Biochemist: The target is a bacterial methyltransferase, possibly just one domain of it: MSKTHHLSDTEEKLRYDAHQNNPDDKRYQAFLSQVFNPVIDHLNKQGLDFSKVGAKGLDFGCGPGPTLSLMFEKQGHQVNLFDKFYANNPAVFEQSYDFITATEVVEHLSAPNVELHRLFGSLKKGGVLAIMTQMMDDKTDFSTWYYKNDPTHICFFSKNTMRYLAKKWRAKVSFFGNNVALYYFPK

The starting binder is a 63-residue miniprotein: SDFDLLDEEDLEFFEELFEIFERLREFMGMSAEDFLEDIVGQVFDEEDEMYQLFVEFLEERLQ

Predicted starting complex, target first:
């Protein structure tokens, strides 16, 4: 059975490129602070082990201008990059990470359960997976949601979806606003 | 019934998925088969017990 509304790789890349990814853009930095801040707060609470070396992270879906990874690097953390179009090196999944971010990317995946499972497998014990995506709720108007949120959005994530994934992965989940979920994996 | 294995959160999730299906069917004519493959399959693996339970849940609601 074919998937509805999946674009070709070329069409998907064109839509992906239409987003402005300027690492010096203060508005974009402020937007990314919604996921950056709770991850940083978590890392600082873990911080006795990271005070000298920093944490190791993966920016999954980093885009052409990897603003979020630079924000973490300014705090002394090391961040590997992965992006289907701009940094497609699968060797990054041969390593384990203290944190992984997936910002504005899960809604574009054709097989998000497979990709998120791979991200889970790349975390160290006690690591955190942070997903930033606009989540739907029972008040969502599908005519507005479907057409306004870019036709390449084929995933319908809700907080209930995110809670199911937490149970599946035996992780705790916390929500920050309507667009950030942090998964805390047990040590 | 098999639904006795579901906790309250899982049932709430199933109800949400069914409401999403009803809206997609109304808005764009999506079939239950396409919904299971294209939407629900993004979250559950097909071998997942929860996927199989949701398939049964959906079939009962459509009878």
């Amino acid at each position: 059975m074919s998937k509805t509304h999946h674009l070709s790789d070329t069409e998907e890349k064109l839509r992906y490129d239409a987003h402005q990814n300027n690492p010096d853009d203060k508005r974009y930095q402020a937007f990314l602070s919604q996921v950056f801040n709770p991850v940083i707060d978590h890392l600082n609470k873990q911080g006795l082990d990271f005070s000298k070396v920093g944490a190791k992270g993966l920016d999954f879906g980093c885009g052409p201008g990897p603003t979020l990874s630079l924000m973490f690097e300014k705090q002394g953390h090391q961040v590997n990059l992965f992006d289907k179009f701009y940094a497609n090196n699968p060797a990054v999944f041969e390593q384990s990470y203290d944190f992984i971010t997936a910002t504005e990317v899960v809604e574009h995946l054709s097989a998000p359960n497979v990709e998120l499972h791979r991200l889970f497998g790349s975390l160290k014990k006690g690591g955190v997976l942070a997903i930033m995506t606009q989540m739907m709720d029972d008040k969502t108007d599908f005519s507005t949601w479907y057409y306004k949120n870019d036709p390449t959005h084929i995933c319908f994530f809700s907080k209930n979806t995110m809670r199911y994934l937490a149970k599946k992965w035996r992780a705790k989940v916390s929500f920050f606003g309507n667009n950030v979920a942090l998964y805390y994996f047990p040590k | 019934s098999d639904f006795d294995l579901l906790d309250e959160e899982d049932l709430e999730f199933f109800e949400e998925l069914f409401e999403i299906f009803e809206r997609l069917r109304e808005f764009m004519g999506m079939s239950a088969e396409d919904f299971l493959e294209d939407i629900v399959g993004q979250v559950f693996d097909e071998e997942d017990e929860m996927y199989q339970l949701f398939v049964e849940f959906l079939e009962e609601r459509l009878q």

How does it sit?

Structural biologist: Every structure and effect here comes from computation, with no experiment to confirm it. On the binder's first helix, Phe13 rests against target Asn160, Thr161 and Tyr164, while Ile20, Arg23, Leu24, Phe27 and Met28 line a target loop region that includes Phe142, Tyr146 and Tyr147. Binder Asp7 and Asp10 form salt bridges with target Lys167. From the second helix, Ile39 meets target Phe156 and Gln42 meets Pro112 and Asn113. Binder Val43, Phe44, Asp48 and Met50 gather around target Tyr164.

Biochemist: Does E16Q disrupt the binder's association with the target?

Structural biologist: No, predicted association is essentially unaffected. Binder Glu16 hydrogen-bonds to target Ser158 and Asn160, whereas the uncharged Gln16 only grazes Pro151. The whole binder sits differently, so the tie says little about those hydrogen bonds. The starting design remains the incumbent, our best so far.

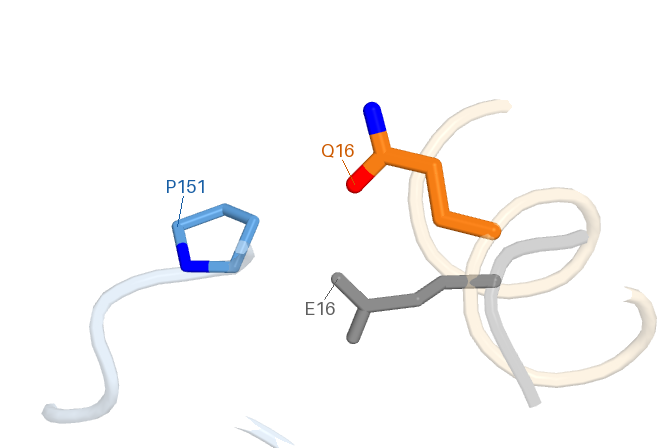
E16Q near target Pro151, with the old binder laid onto the new pose; the old side chain is gray, the new one orange and target residues blue. Each close-up shows one of several predicted models, with close polar atoms joined by dashes; a bond that most other predictions lack is treated as absent in the text.

Biochemist: Would M28K strengthen the binder's grip?

Structural biologist: Yes, it strengthens predicted binding and becomes the incumbent. Met28, on the first helix, lies against target Tyr146, but Lys28 only brushes it, and binder Ile20 loses target Met136. The contacts don't explain the gain, though a charged side chain may suit a position partly open to water.

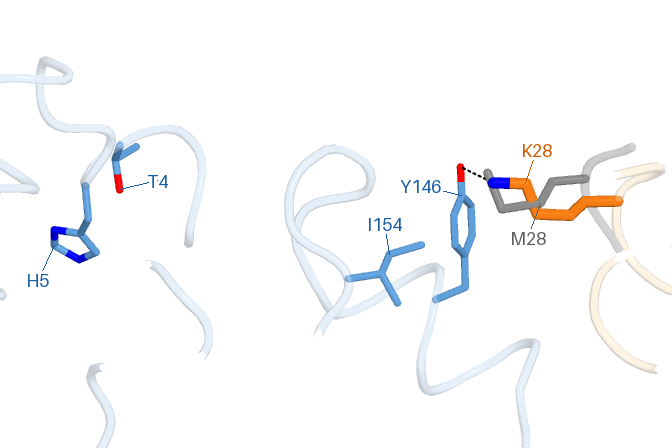
M28K with target Thr4, His5, Tyr146 and Ile154.

Biochemist: After F13H+M50W, does the binder attach better than before?

Structural biologist: No, it is predicted to attach far less well, and no reliable placement emerges. Binder Phe13 and Met50 both contact target Tyr164 in the incumbent. A smaller, polar histidine and a bulky tryptophan could each upset that packing, and I can't separate them. Neither is kept.

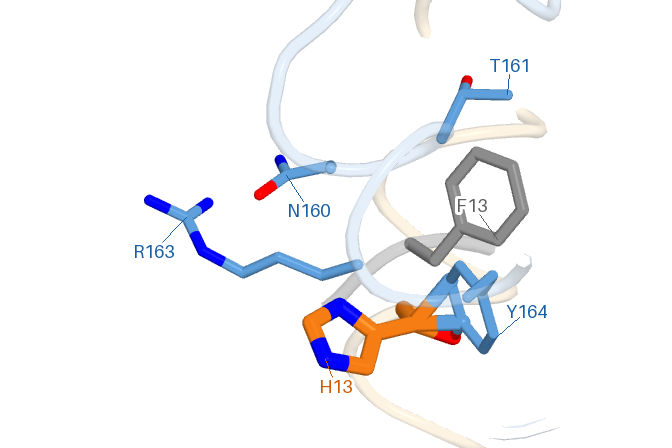
F13H with target Asn160, Thr161, Arg163 and Tyr164.

Biochemist: Does F27L+D48E disrupt association?

Structural biologist: No, the model has it promoting association, so both mutations enter the incumbent. Leu27 keeps the phenylalanine's contact with target Ser143. In the binder's loop, Glu48 retains the hydrogen bond to target Tyr164 and adds a salt bridge to Lys168, plausibly through its longer reach. However, binder Asp45 gives up its own bridge to that lysine, and Ile20 regains target Met136, so the credit is hard to assign.

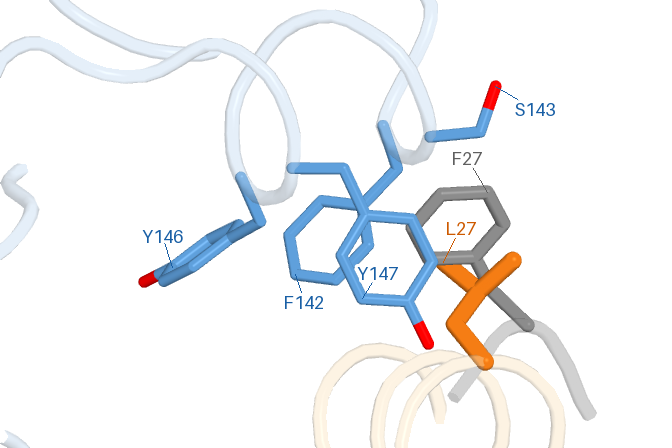
F27L with target Phe142, Ser143, Tyr146 and Tyr147.

Biochemist: Would D7Y+L27F tighten the grip?

Structural biologist: No, it weakens the computed grip, and the incumbent stands. Tyr7 loses the aspartate's salt bridge to target Lys167 and finds no lasting partner. The restored Phe27 touches target Tyr146 as well as Ser143. Losing the charge pair is a plausible cost, but this mutant also reverses part of the previous change.

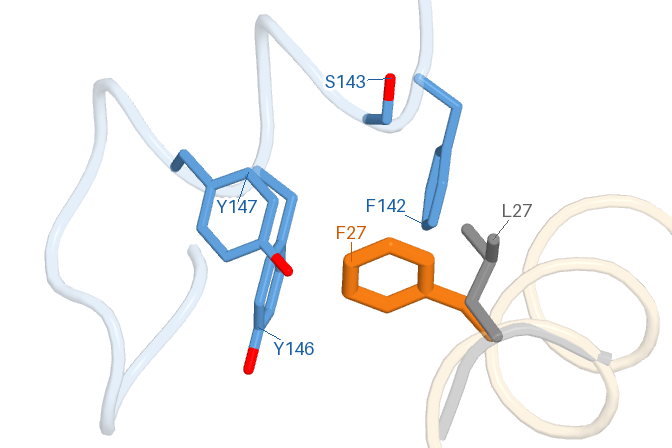
L27F with target Phe142, Ser143, Tyr146 and Tyr147.

Biochemist: With F35L, does the binder attach better?

Structural biologist: No, the prediction is that it attaches less well, so this mutant is dropped. Neither side chain at this second-helix position keeps contact with the target, and binder Gln42 actually gains target Phe156. Any cost is presumably indirect, perhaps in how the binder's helices fit together.

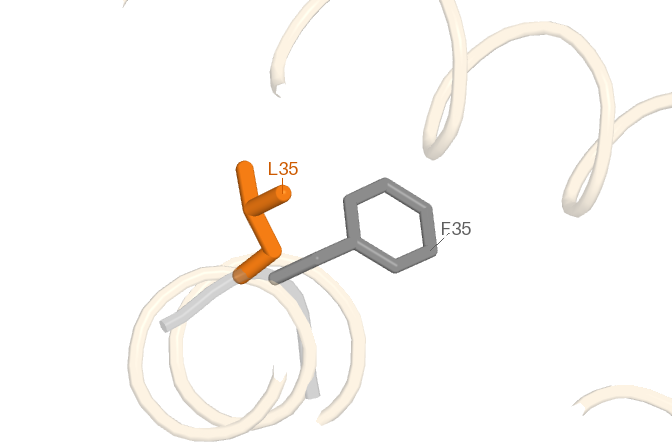
F35L, with no target residue close enough to draw.

Biochemist: Does K28N+M50I disrupt association?

Structural biologist: Yes, modelled association suffers, and we keep the incumbent. Asn28 leans on target Tyr147 where the lysine skimmed Tyr146, and Ile50 still meets Tyr164. Elsewhere, binder Arg23 and Leu24 both leave target Phe142, while Ile39 picks up Phe142 and Tyr146. That rearrangement of the first helix's contacts may be the cost, whichever mutation causes it.

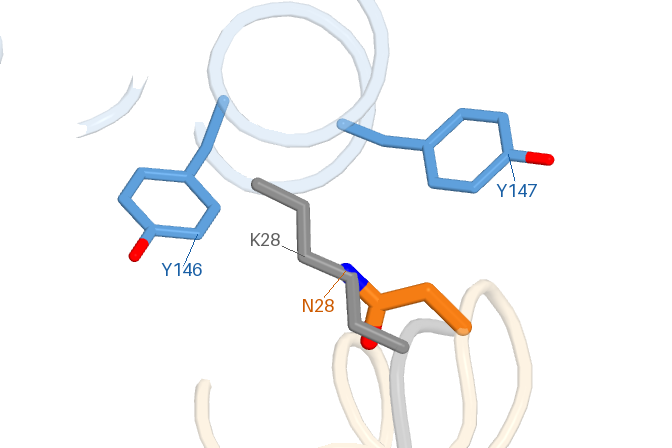
K28N with target Tyr146 and Tyr147.

Biochemist: Would F35L+F44M strengthen the hold?

Structural biologist: Yes, binding is expected to strengthen, and the incumbent takes both. Leu35 again stays clear of the target. In the binder's loop, Met44 keeps the contact with target Tyr164 but lacks Phe44's backbone hydrogen bond to Asn113, and binder Val43 lets go of Tyr164. Since F35L alone does worse on the same background, F44M appears responsible. A flexible methionine may fit the tyrosine more comfortably than a rigid ring.

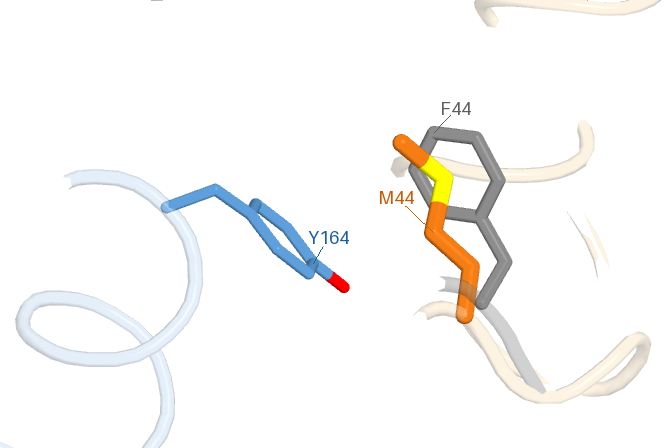
F44M with target Tyr164.

Biochemist: Does I39V+V43L leave the binder better attached?

Structural biologist: No, predicted attachment is about as before, so the incumbent stays. Val39 keeps target Phe156 and adds Ile154. Leu43, like the valine, sits against target Thr161 with a backbone hydrogen bond to Lys168. These modest size changes on the second helix preserve its greasy face, which probably explains the tie.

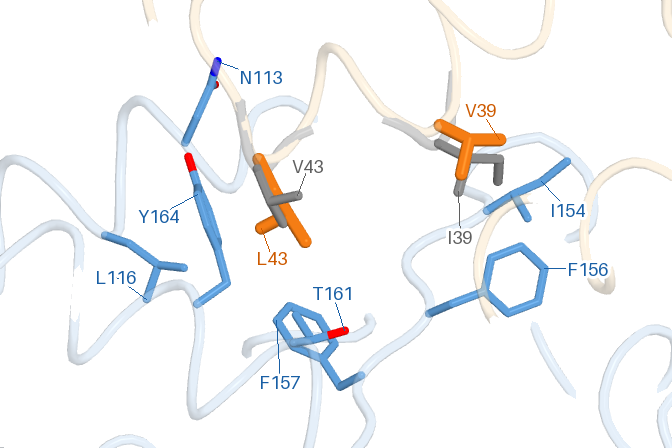
V43L and I39V with target Asn113, Leu116, Ile154, Phe156, Phe157, Thr161 and Tyr164.

Biochemist: Does F13Y+V43F disrupt association?

Structural biologist: Yes, severely in the prediction, and both are discarded. Tyr13 keeps the phenylalanine's partners, target Asn160, Thr161 and Tyr164. Phe43 reaches beyond Thr161 to target Pro112, Phe156, Phe157 and Leu165. So more contact need not mean a better design. An awkwardly placed hydroxyl or a crowded ring might be at fault, but the contacts don't tell us.

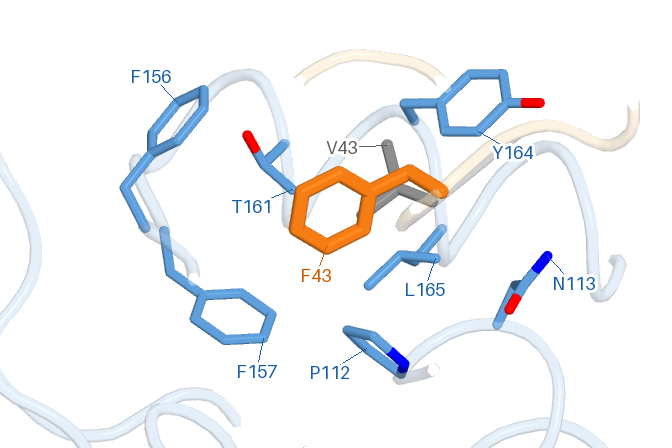
V43F with target Pro112, Asn113, Phe156, Phe157, Thr161, Tyr164 and Leu165.

Biochemist: Would L58I strengthen the grip?

Structural biologist: No, the modelled grip weakens, and Leu58 stays. This third-helix position has no persistent target contact either way, and binder Gln42 even gains a hydrogen bond to target Ile154's backbone. The interface offers no explanation, though isoleucine, branched close to the backbone, generally suits helices less well than leucine.

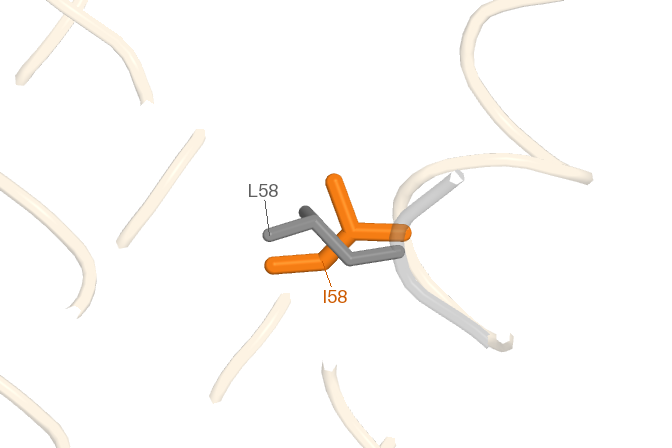
L58I, with no target residue close enough to draw.

Biochemist: After F13T+E48V, does the binder attach better?

Structural biologist: No, computed attachment is far worse, with no trustworthy arrangement of the complex. Threonine removes the binder's ring beside target Asn160, Thr161 and Tyr164. Valine cannot supply Glu48's hydrogen bond to Tyr164 or its salt bridge to Lys168. Either loss could matter, and the incumbent is unchanged.

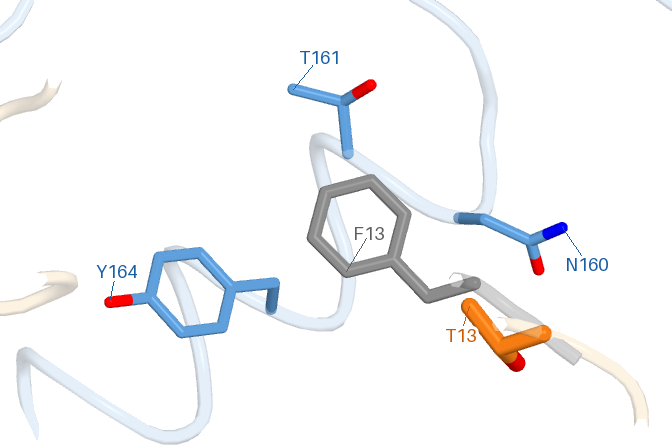
F13T with target Asn160, Thr161 and Tyr164, the mutant laid onto the earlier design's pose.

Biochemist: Does L27W+Q42Y disrupt association?

Structural biologist: Yes, predicted association is badly disrupted, so neither carries forward. Leu27 only skims target Phe142 and Ser143, whereas Trp27 lies against Tyr147, and binder Lys28 loses Tyr146. Tyr42 keeps the glutamine's contacts with target Pro112 and Cys155 and its backbone bond to Asn113. The added bulk may strain the fit, but such modest contact changes hardly account for the drop.

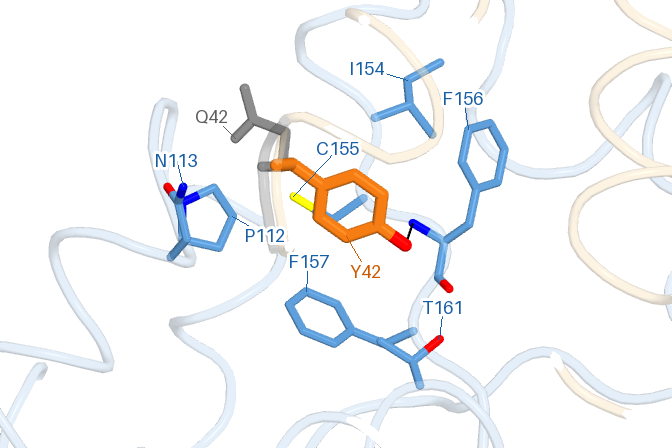
Q42Y with target Pro112, Asn113, Ile154, Cys155, Phe156, Phe157 and Thr161.

Biochemist: Would V43Y strengthen the hold?

Structural biologist: No, expected binding stays roughly where it was, and the incumbent keeps valine. Tyr43 preserves the contact with target Thr161 and the backbone bond to Lys168, and adds Tyr164. Apparently a ring can fit here. That shifts suspicion toward Tyr13 in F13Y+V43F, without settling it, since Phe43 makes different contacts.

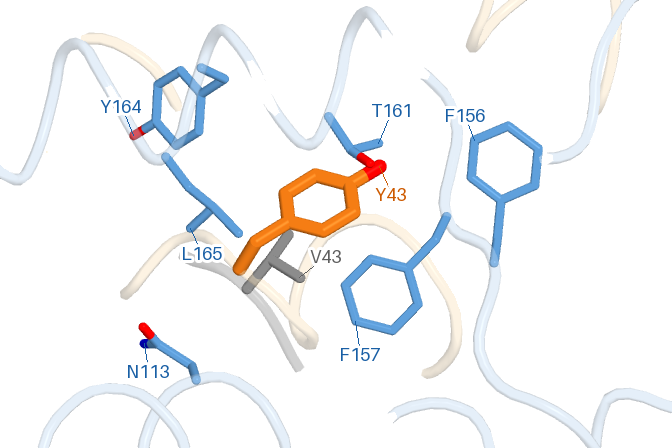
V43Y with target Asn113, Phe156, Phe157, Thr161, Tyr164 and Leu165.

Biochemist: With E16K+Q42D, does the binder attach better?

Structural biologist: No, it is predicted to attach much less well, and the model cannot place it with confidence. Lysine reverses the charge where binder Glu16 hydrogen-bonds to target Ser158 and Asn160. Aspartate puts a shorter, charged group where Gln42 nestles against target Pro112 and Cys155. Either could be unwelcome, and both are rejected.

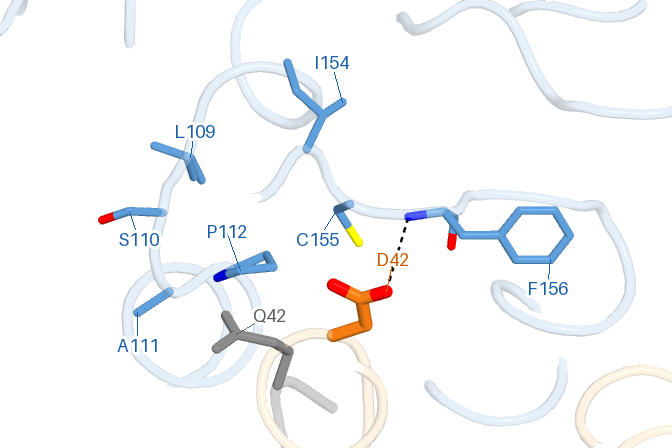
Q42D with target Leu109, Ser110, Ala111, Pro112, Ile154, Cys155 and Phe156.

Biochemist: Does F21Y+G41E disrupt association?

Structural biologist: No, computed association improves, giving a new incumbent. Position 21 makes no stable target contact before or after. Gly41 has a backbone hydrogen bond to target Asn113, which Glu41 only grazes. The gains lie elsewhere: binder Lys28 hydrogen-bonds to target Trp145's backbone, and Met30 and Asp34 settle against Tyr147. Replacing glycine may steady the second helix, or Tyr21 may adjust the fold, but neither is isolated.

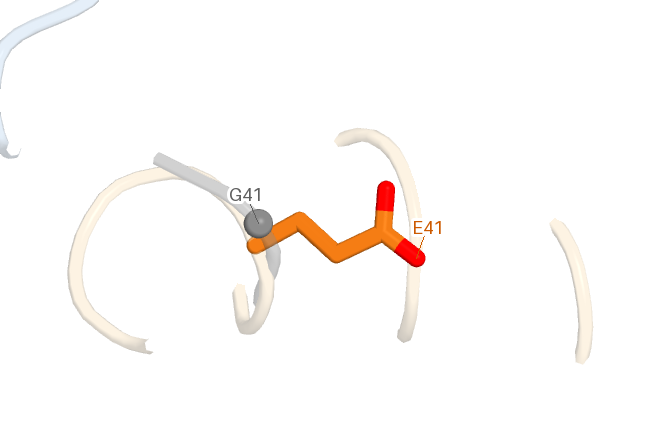
G41E, with no target residue close enough to draw.

Biochemist: Which design is best overall?

Structural biologist: That last incumbent, carrying F21Y+F27L+M28K+F35L+G41E+F44M+D48E. Its modelled interface is confident, and it is predicted to bind far better than the start.

Its sequence is: SDFDLLDEEDLEFFEELFEIYERLRELKGMSAEDLLEDIVEQVMDEEEEMYQLFVEFLEERLQ

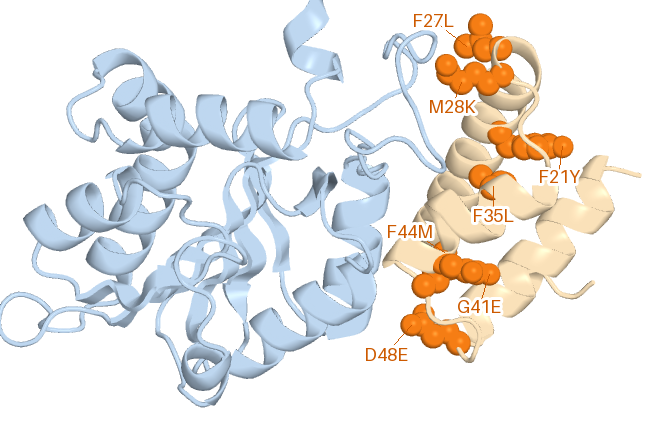
The final complex, with the target pale blue, the binder pale orange and side chains that differ from the start as orange spheres.

Biochemist: What does this target want from a binder?

Structural biologist: The predictions favor hydrophobic cover for target Tyr164, from phenylalanine at binder position 13 and methionines at 44 and 50, bordered by acids: Asp7 and Asp10 for target Lys167, and Glu48 for Lys168. They favor aliphatic side chains at binder positions 20, 24, 27 and 39 against target Phe142, Trp145 and Phe156, with Lys28 reaching the nearby loop backbone. Binder Glu16 supplies hydrogen bonds, and Gln42 fits beside target Pro112, while position 43 tolerates several sizes.

They argue against replacing Phe13 or Gln42, stripping the acids at 7 and 48, or enlarging position 27, though all that evidence comes from paired mutations. Avoid adding bulk merely to gain contacts, and don't treat positions away from the interface as free, because even conservative swaps at binder positions 35 and 58 can weaken predicted binding.